The target is a head-tail adaptor protein from Bacillota, or possibly one domain of it: MLEVAHLFKPSTLIFNTIIHIQNRKQTIVNGAPDIDYVDADPALDYCNWKGRGGTESIQAGSLIVYDTAELTMWYRPDISERDRVLLNDDPSKVYEIINIENVEMRNQYMILKVQRVVNA

The starting binder is a nanobody (VHH) of 124 residues: QVQLVESGGGLVQAGGSLRLSCAASGRTDSIIIVGWFRQAPGKEREFVAAIYWKAGRTYYADSVKGRFTISRDNAKNTVYLQMNSLKPEDTAVYYCAAALAARLEFLEEYFDYWGQGTQVTVSS

Co-folded model of the target and the binder:
Amino acid sequence: MLEVAHLFKPSTLIFNTIIHIQNRKQTIVNGAPDIDYVDADPALDYCNWKGRGGTESIQAGSLIVYDTAELTMWYRPDISERDRVLLNDDPSKVYEIINIENVEMRNQYMILKVQRVVNA
Amino acid sequence: QVQLVESGGGLVQAGGSLRLSCAASGRTDSIIIVGWFRQAPGKEREFVAAIYWKAGRTYYADSVKGRFTISRDNAKNTVYLQMNSLKPEDTAVYYCAAALAARLEFLEEYFDYWGQGTQVTVSS
């Protein structure tokens, strides 16, 4: 029996992992795109972090290893896919948000799928 | 090993305002969330408001939403509860509480450290 599966009810999760949220901003400088990341407001939040371990993929003949995770957190409207989060406010642990779910569209909590490339 | 000390309680007329303070000391770096609870005579202790210690996100019980504001002073390790438009129904002992784990629900059993309480009395 998968004990973890029925522990995914949001009311039983522990939201103790701190993350630093940065919004992706694209501007044009001298006619070319310029990408910057600026702190969200508020920049820090707490989540339940579930790591999925390393995931391997072959792209263009190269082995790519991803570190992926699912985050559960309180809903906030100011986070978008392609924004990034820093695990434990650690600048060496930067994850891109690849998918966001507003659970049942109730604006209560959200699930983020995040990843980073490990073998860079 | 967190100690919490409330202050600011007292007697106030209906429609008035009062600000409660909760000073935290000890291992405050381990606190995740601080909440205010209240207990009127003969009633169960109930959730009033909460603030995430580092992130600053706030939550309120429906009965106080729009009238009470929870806030934090980072420099003083102190959480405030600004209570405006007070009603006789707000009369209670107010408790500050801290938790080392946050959850979606603010049940009193989820809070690890408690202050001694401060009396708020709202006269009609």
């Amino acid at each position: 029996m998968l004990e973890v599966a029925h522990l995914f009810k949001p009311s039983t999760l522990i939201f103790n992992t701190i993350i630093h949220i940065q919004n992706r901003k694209q501007t044009i400088v001298n006619g070319a795109p310029d990408i910057d990341y600026v702190d969200a407001d508020p920049a820090l939040d707490y989540c339940n972090w579930k790591g999925r371990g390393g995931t391997e993929s072959i792209q263009a003949g190269s082995l790519i290893v991803y570190d992926t995770a699912e985050l559960t957190m309180w809903y906030r409207p100011d986070i978008s896919e392609r924004d990034r989060v820093l695990l434990n406010d650690d600048p060496s642990k930067v994850y891109e948000i690849i998918n966001i779910e507003n659970v049942e569209m109730r604006n209560q909590y959200m699930i983020l799928k995040v990843q980073r490339v490990v073998n860079a | 090993q967190v100690q919490l000390v409330e202050s600011g309680g007292g007697l106030v007329q209906a429609g008035g305002s009062l600000r409660l303070s909760c000073a935290a000391s000890g291992r405050t770096d381990s606190i995740i969330i601080v909440g205010w609870f209240r207990q009127a005579p003969g009633k169960e202790r109930e959730f009033v408001a909460a603030i995430y210690w580092k992130a600053g996100r706030t939550y309120y019980a429906d009965s106080v939403k729009g009238r009470f504001t929870i806030s934090r002073d980072n420099a003083k390790n102190t959480v405030y509860l600004q209570m405006n438009s007070l009603k006789p129904e707000d009369t209670a002992v107010y408790y500050c509480a801290a938790a080392l784990a946050a959850r979606l629900e603010f049940l009193e059993e989820y809070f690890d450290y408690w202050g001694q309480g401060t009396q708020v009395t709202v006269s009609s």

The site of interest on the target includes a short helical stretch (Pro10, Ser11), strand residues such as Asn16, Asp45, Tyr46, Trp74 and Tyr109, and loop residues such as Ile14, Phe15, Pro42, Tyr75 and Arg76. Residues are numbered sequentially along each chain, without an antibody numbering scheme.

All structures here, and all verdicts on whether binding rises, falls or holds, are computed rather than measured. Each variant is built on the best design so far and compared with it. At first that is the starting nanobody, which has no reliable modelled position on the target.

## Ala102→Ile

I only have budget for variants that improve binding. Does Ala102→Ile, in the binder's CDR3, qualify?

Prediction: It doesn't; binding goes down. The mutation replaces a methyl group with a bulkier, branched side chain. Neither version docks convincingly, so there are no trustworthy contacts to explain the drop. Ala102 stays.

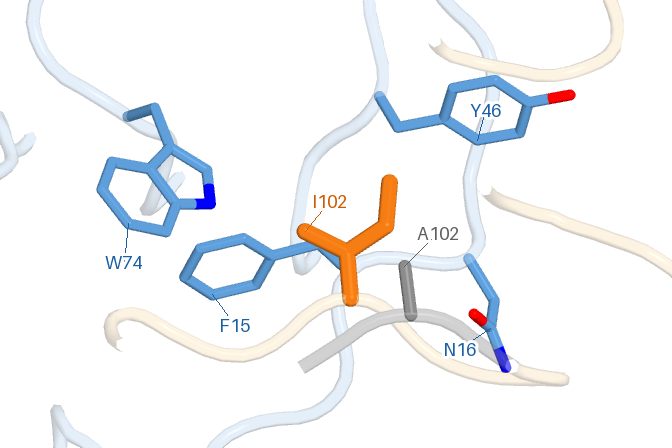
Ala102→Ile, with the old side chain in gray, the new one in orange and target residues Phe15, Asn16, Tyr46 and Trp74 in blue. Each close-up shows one of several predicted models, with close polar atoms joined by dashes; the description keeps to bonds found in a majority of the models.

## Tyr52→Lys and Tyr110→Trp

Is the variant with Tyr52→Lys in CDR2 and Tyr110→Trp in CDR3 a stronger binder?

Prediction: No, it's a weaker binder. One aromatic ring gives way to a flexible positive charge, and another grows larger. The placement remains uncertain, and the loss can't be assigned to either mutation alone. Both are dropped.

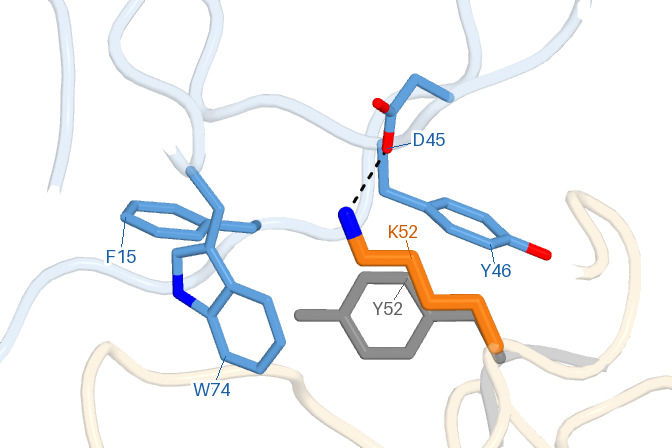
Tyr52→Lys, shown with target residues Phe15, Asp45, Tyr46 and Trp74.

## Arg57→Tyr and Tyr59→Asp

What would you expect if Arg57→Tyr and Tyr59→Asp were applied to the binder's CDR2?

Prediction: Expect weaker binding, likely. The pair removes a positive charge and adds a negative one, making the loop more acidic. Without a dependable model of the complex before or after, the cause stays open, and neither mutation is kept.

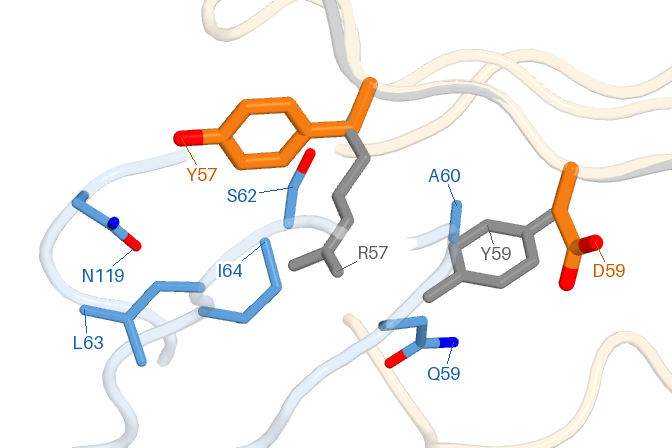
Arg57→Tyr and Tyr59→Asp, with the old binder laid onto the new pose, shown with target residues Gln59, Ala60, Ser62, Leu63, Ile64 and Asn119.

## Arg57→Ile

Does Arg57→Ile, in CDR2, improve complementarity with the target?

Prediction: No, binding worsens. Isoleucine has none of arginine's charge or side-chain hydrogen bonding. The nanobody still finds no settled position, so contacts offer no explanation, but this time the loss belongs to position 57 alone. The starting design remains the best so far.

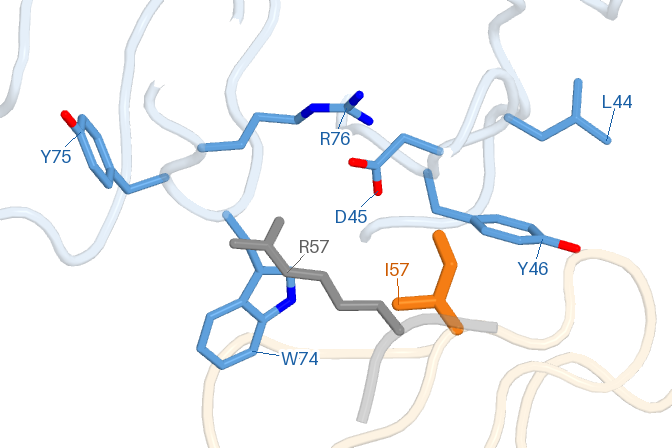
Arg57→Ile, shown with target residues Leu44, Asp45, Tyr46, Trp74, Tyr75 and Arg76.

## Leu104→Gly

Does Leu104→Gly, in CDR3, weaken or strengthen binding?

Prediction: It strengthens binding. The nanobody now takes up a well-defined position on the target. The backbone of Gly104 makes hydrogen bonds to the target's Ser11 backbone and to its Tyr109.

Glycine has no side chain and can adopt backbone angles that other residues resist. Either property could let the loop come close enough to bond through its main chain. This variant becomes the best design so far.

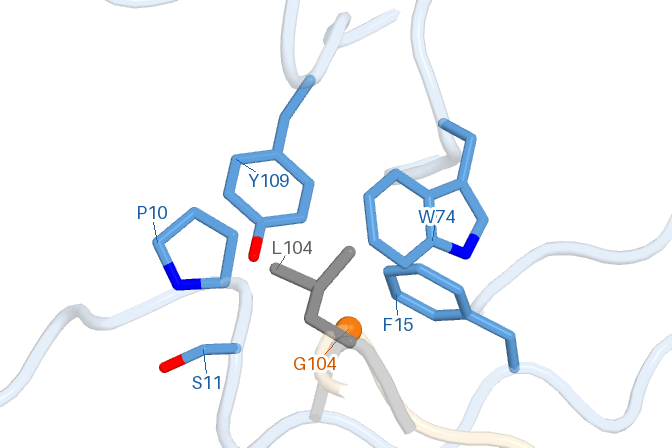
Leu104→Gly, shown with target residues Pro10, Ser11, Phe15, Trp74 and Tyr109.

## Tyr59→Ile

How does Tyr59→Ile, in CDR2, rate as a change to the binder?

Prediction: Neutral, most likely. Tyr59 rests against the target's Trp74, and isoleucine does too, which suggests that a nonaromatic hydrophobic group can fill the role. Elsewhere, the binder's Arg57 loses contact with target Arg76, and its Leu100 loses a backbone hydrogen bond to target Asn16. With no net gain, the mutation is not carried forward.

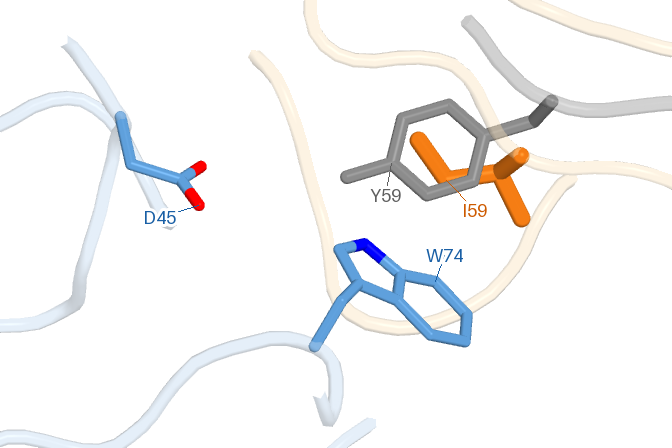
Tyr59→Ile, shown with target residues Asp45 and Trp74.

## Ala101→Lys

If only variants that improve binding are worth making, does Ala101→Lys in CDR3 qualify?

Prediction: It doesn't; binding is flat. Ala101 only grazes the target's Ile14 and Asn16. Lysine's long hydrocarbon stem lies more fully against Ile14, but its charge finds no partner. The extra contact apparently adds little, and the best design so far keeps its alanine.

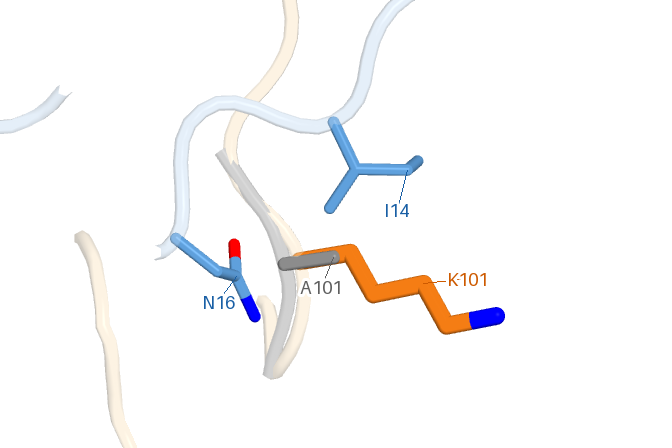
Ala101→Lys, shown with target residues Ile14 and Asn16.

## Phe106→Tyr

Is the Phe106→Tyr variant, altered in CDR3, a stronger binder?

Prediction: No, it's a weaker binder. Phe106 sits against the target's Trp74, and with tyrosine in its place the model no longer positions the nanobody reliably. The only addition is a hydroxyl, so perhaps this spot has no room or no hydrogen-bonding partner for one. Phe106 stays.

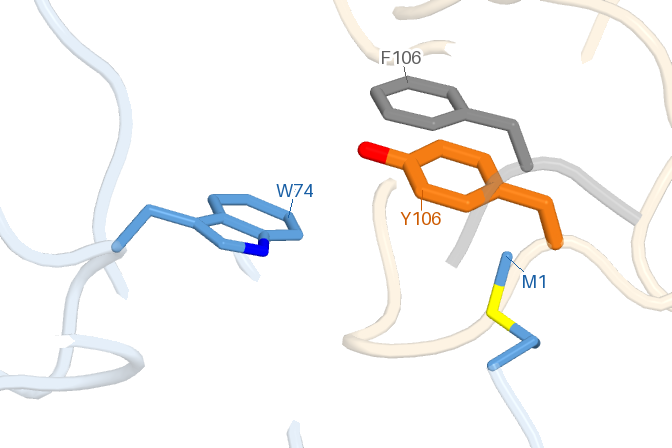
Phe106→Tyr, shown with target residues Met1 and Trp74.

## Leu100→Glu and Ala101→Lys

What would you expect from applying Leu100→Glu and Ala101→Lys together in CDR3?

Prediction: Expect stronger binding, probably. Glu100 keeps the backbone hydrogen bond that leucine makes to the target's Asn16, and Lys101 again lies against target Ile14.

Since Ala101→Lys alone is neutral, the gain seems to need Glu100, either by itself or in partnership with the lysine. The glutamate makes no new contact with the target, so the contacts don't show why it helps. Both mutations join the best design so far.

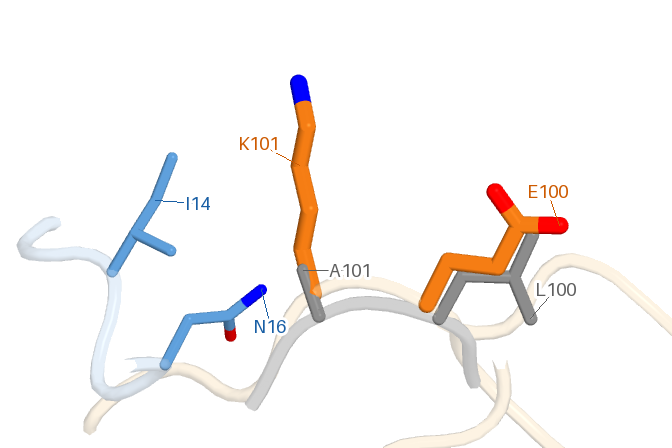
Leu100→Glu and Ala101→Lys, shown with target residues Ile14 and Asn16.

## Gly104→Leu

Does Gly104→Leu, which restores the original CDR3 residue, improve complementarity?

Prediction: No, binding worsens sharply. Leucine touches the target's Pro10, Phe15, Trp74 and Tyr109, which looks like good hydrophobic packing. However, both of glycine's backbone hydrogen bonds, to Ser11 and Tyr109, disappear. The binder's Arg103 also loses its hydrogen bond to the backbone of target Thr12.

The side chain probably acts as a wedge that holds the loop away from its polar partners. Touching more residues need not mean a better fit, and Gly104 stays.

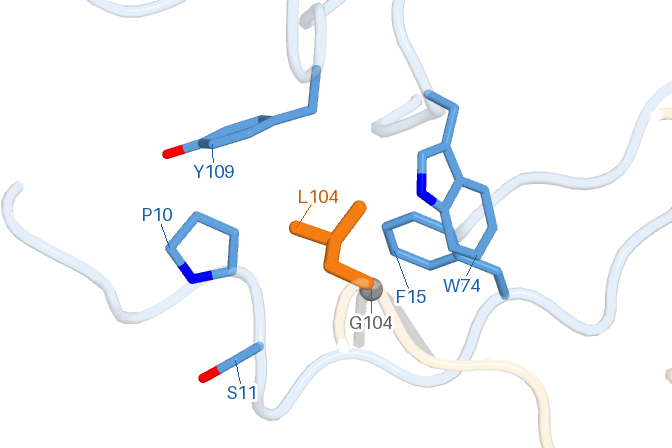
Gly104→Leu, shown with target residues Pro10, Ser11, Phe15, Trp74 and Tyr109.

## Arg57→Lys

Does Arg57→Lys, in CDR2, weaken or strengthen binding?

Prediction: It weakens binding. Arg57 forms a salt bridge with the target's Asp45, lies against Trp74 and Arg76, and hydrogen bonds to the backbone of Trp74 and Tyr75. Lysine keeps the salt bridge but loses those hydrogen bonds and the packing with Trp74 and Arg76. Its charge also sits near the like charge of Arg76.

Positive charge alone is evidently not enough. Arginine's flat guanidinium group can donate hydrogen bonds to several partners at once, which may also be why isoleucine fares poorly here. Arg57 is retained.

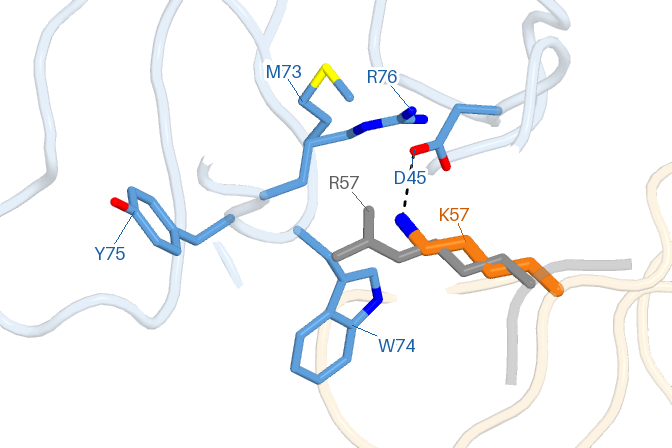
Arg57→Lys, shown with target residues Asp45, Met73, Trp74, Tyr75 and Arg76.

## Ala102→Gly

How would you rate Ala102→Gly, in CDR3, for its effect on binding?

Prediction: Neutral, most likely. The backbone of Ala102 hydrogen bonds to the target's Phe15 backbone and to Asn16, while its methyl group touches Phe15. Glycine keeps both bonds and gives up the methyl contact.

Nearby, the binder's Arg103 trades its bond to target Thr12 for a backbone bond to Trp74, and Gly104 loses its bond to target Ser11. The main chain seems to do most of the work at position 102. Alanine stays.

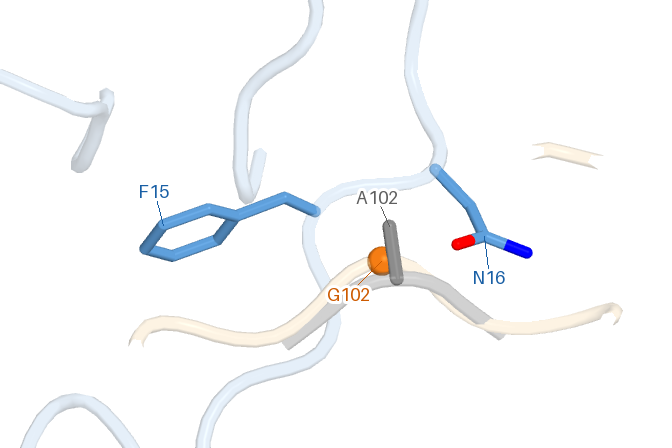
Ala102→Gly, shown with target residues Phe15 and Asn16.

## Ala102→Met

On a budget that covers only improvements in binding, does Ala102→Met qualify?

Prediction: It doesn't; binding goes down. Methionine preserves this CDR3 position's backbone bonds and its contact with target Phe15, and it also reaches Trp74. The binder's Arg57 gains contact with target Pro42, but Arg103 and Gly104 lose their bonds to target Thr12 and Ser11.

Glycine at 102 loses those same two bonds without a penalty, so they can't be the whole explanation. With glycine tolerated and both isoleucine and methionine worse, limited space is a plausible reading. The mutation is dropped.

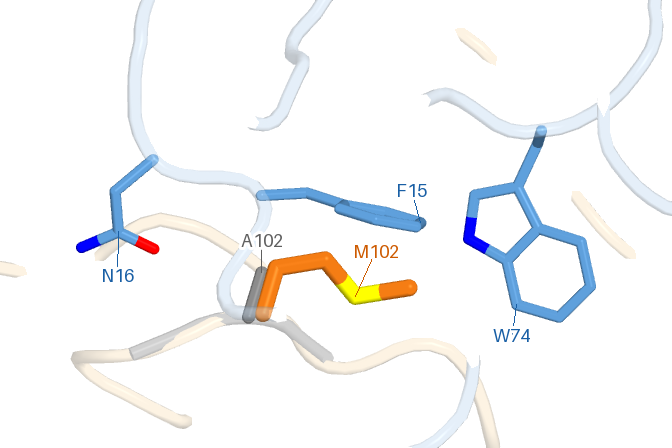
Ala102→Met, shown with target residues Phe15, Asn16 and Trp74.

## Tyr59→Phe

Is the Tyr59→Phe variant, altered in CDR2, a stronger binder?

Prediction: Yes, much stronger. Phenylalanine lies against the target's Trp74 just as tyrosine does. Elsewhere, the binder's Arg57 gains contact with target Pro42 and Arg103 gains a backbone hydrogen bond to Trp74, while Gly104 loses its bond to target Ser11.

Those shifts also appear in variants that bring no gain, so they don't account for an effect this large. Isoleucine at 59 is merely neutral, which suggests that the benefit comes from keeping the aromatic ring while shedding the hydroxyl. This becomes the best design so far.

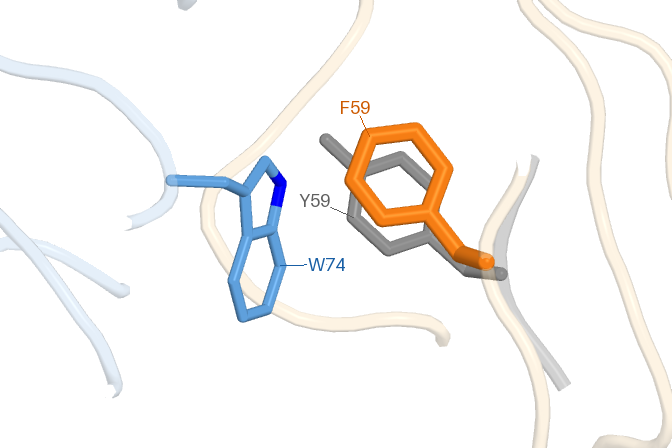
Tyr59→Phe, shown with target residue Trp74.

## Tyr52→Asp and Gly104→Phe

What would you expect from Tyr52→Asp in CDR2 combined with Gly104→Phe in CDR3?

Prediction: Expect much weaker binding, likely. Asp52 maintains tyrosine's contact with the target's Tyr46 but puts a negative charge near target Asp45. Phe104 touches the target's Pro10, Phe15, Trp74, Gln108 and Tyr109, at the cost of glycine's backbone bond to Tyr109.

The binder's Lys54 picks up contact with target Tyr46, but Arg57 loses its packing with Pro42 and Arg76, and Arg103 loses its bond to Trp74. Charge repulsion and crowding at 104 are both plausible causes, and this variant can't separate them. Neither mutation is kept.

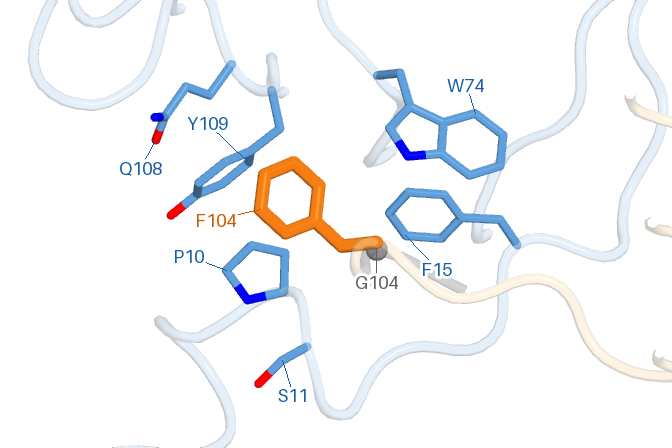
Gly104→Phe, shown with target residues Pro10, Ser11, Phe15, Trp74, Gln108 and Tyr109.

## What this target wants

The best design overall carries Tyr59→Phe, Leu100→Glu, Ala101→Lys and Leu104→Gly. It has a confidently modelled interface and is predicted to bind far better than the starting nanobody.

Its sequence is: QVQLVESGGGLVQAGGSLRLSCAASGRTDSIIIVGWFRQAPGKEREFVAAIYWKAGRTFYADSVKGRFTISRDNAKNTVYLQMNSLKPEDTAVYYCAAAEKARGEFLEEYFDYWGQGTQVTVSS

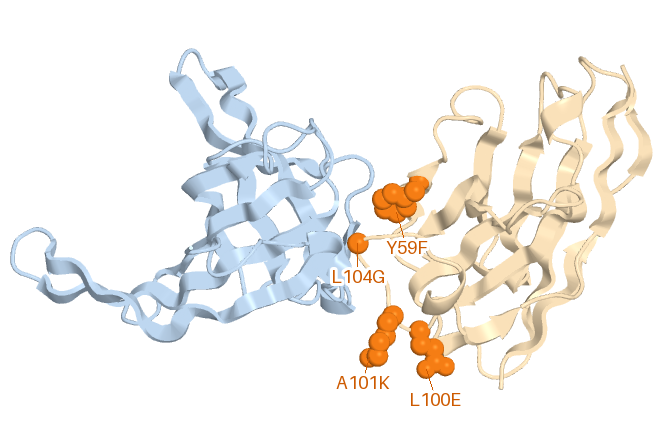
The final complex, with the target in pale blue, the binder in pale orange and the side chains that differ from the start as orange spheres.

The predictions favor a CDR3 that meets the target through its backbone. Binder residues 100 and 102 bond to target Asn16, 102 also to Phe15, 103 to Trp74, and 104 to Tyr109. That arrangement does best with glycine at 104 and alanine or glycine at 102. Glu100 and Lys101 are favored as a pair, though the reason is unclear.

Around the target's Trp74, the predictions favor phenylalanine over tyrosine at both binder positions 59 and 106. They also favor arginine at 57, which pairs with target Asp45 while bonding to the backbone of Trp74 and Tyr75. The binder's Ile32, Tyr52 and Ala55 cover target Tyr46, although none is tested on its own.

The changes to avoid, by these predictions, are bulk at 102 or 104, a hydroxyl on either ring beside Trp74, and replacing Arg57, even with lysine. A negative charge at 52, close to the target's Asp45, is also suspect, but it is seen only alongside another mutation.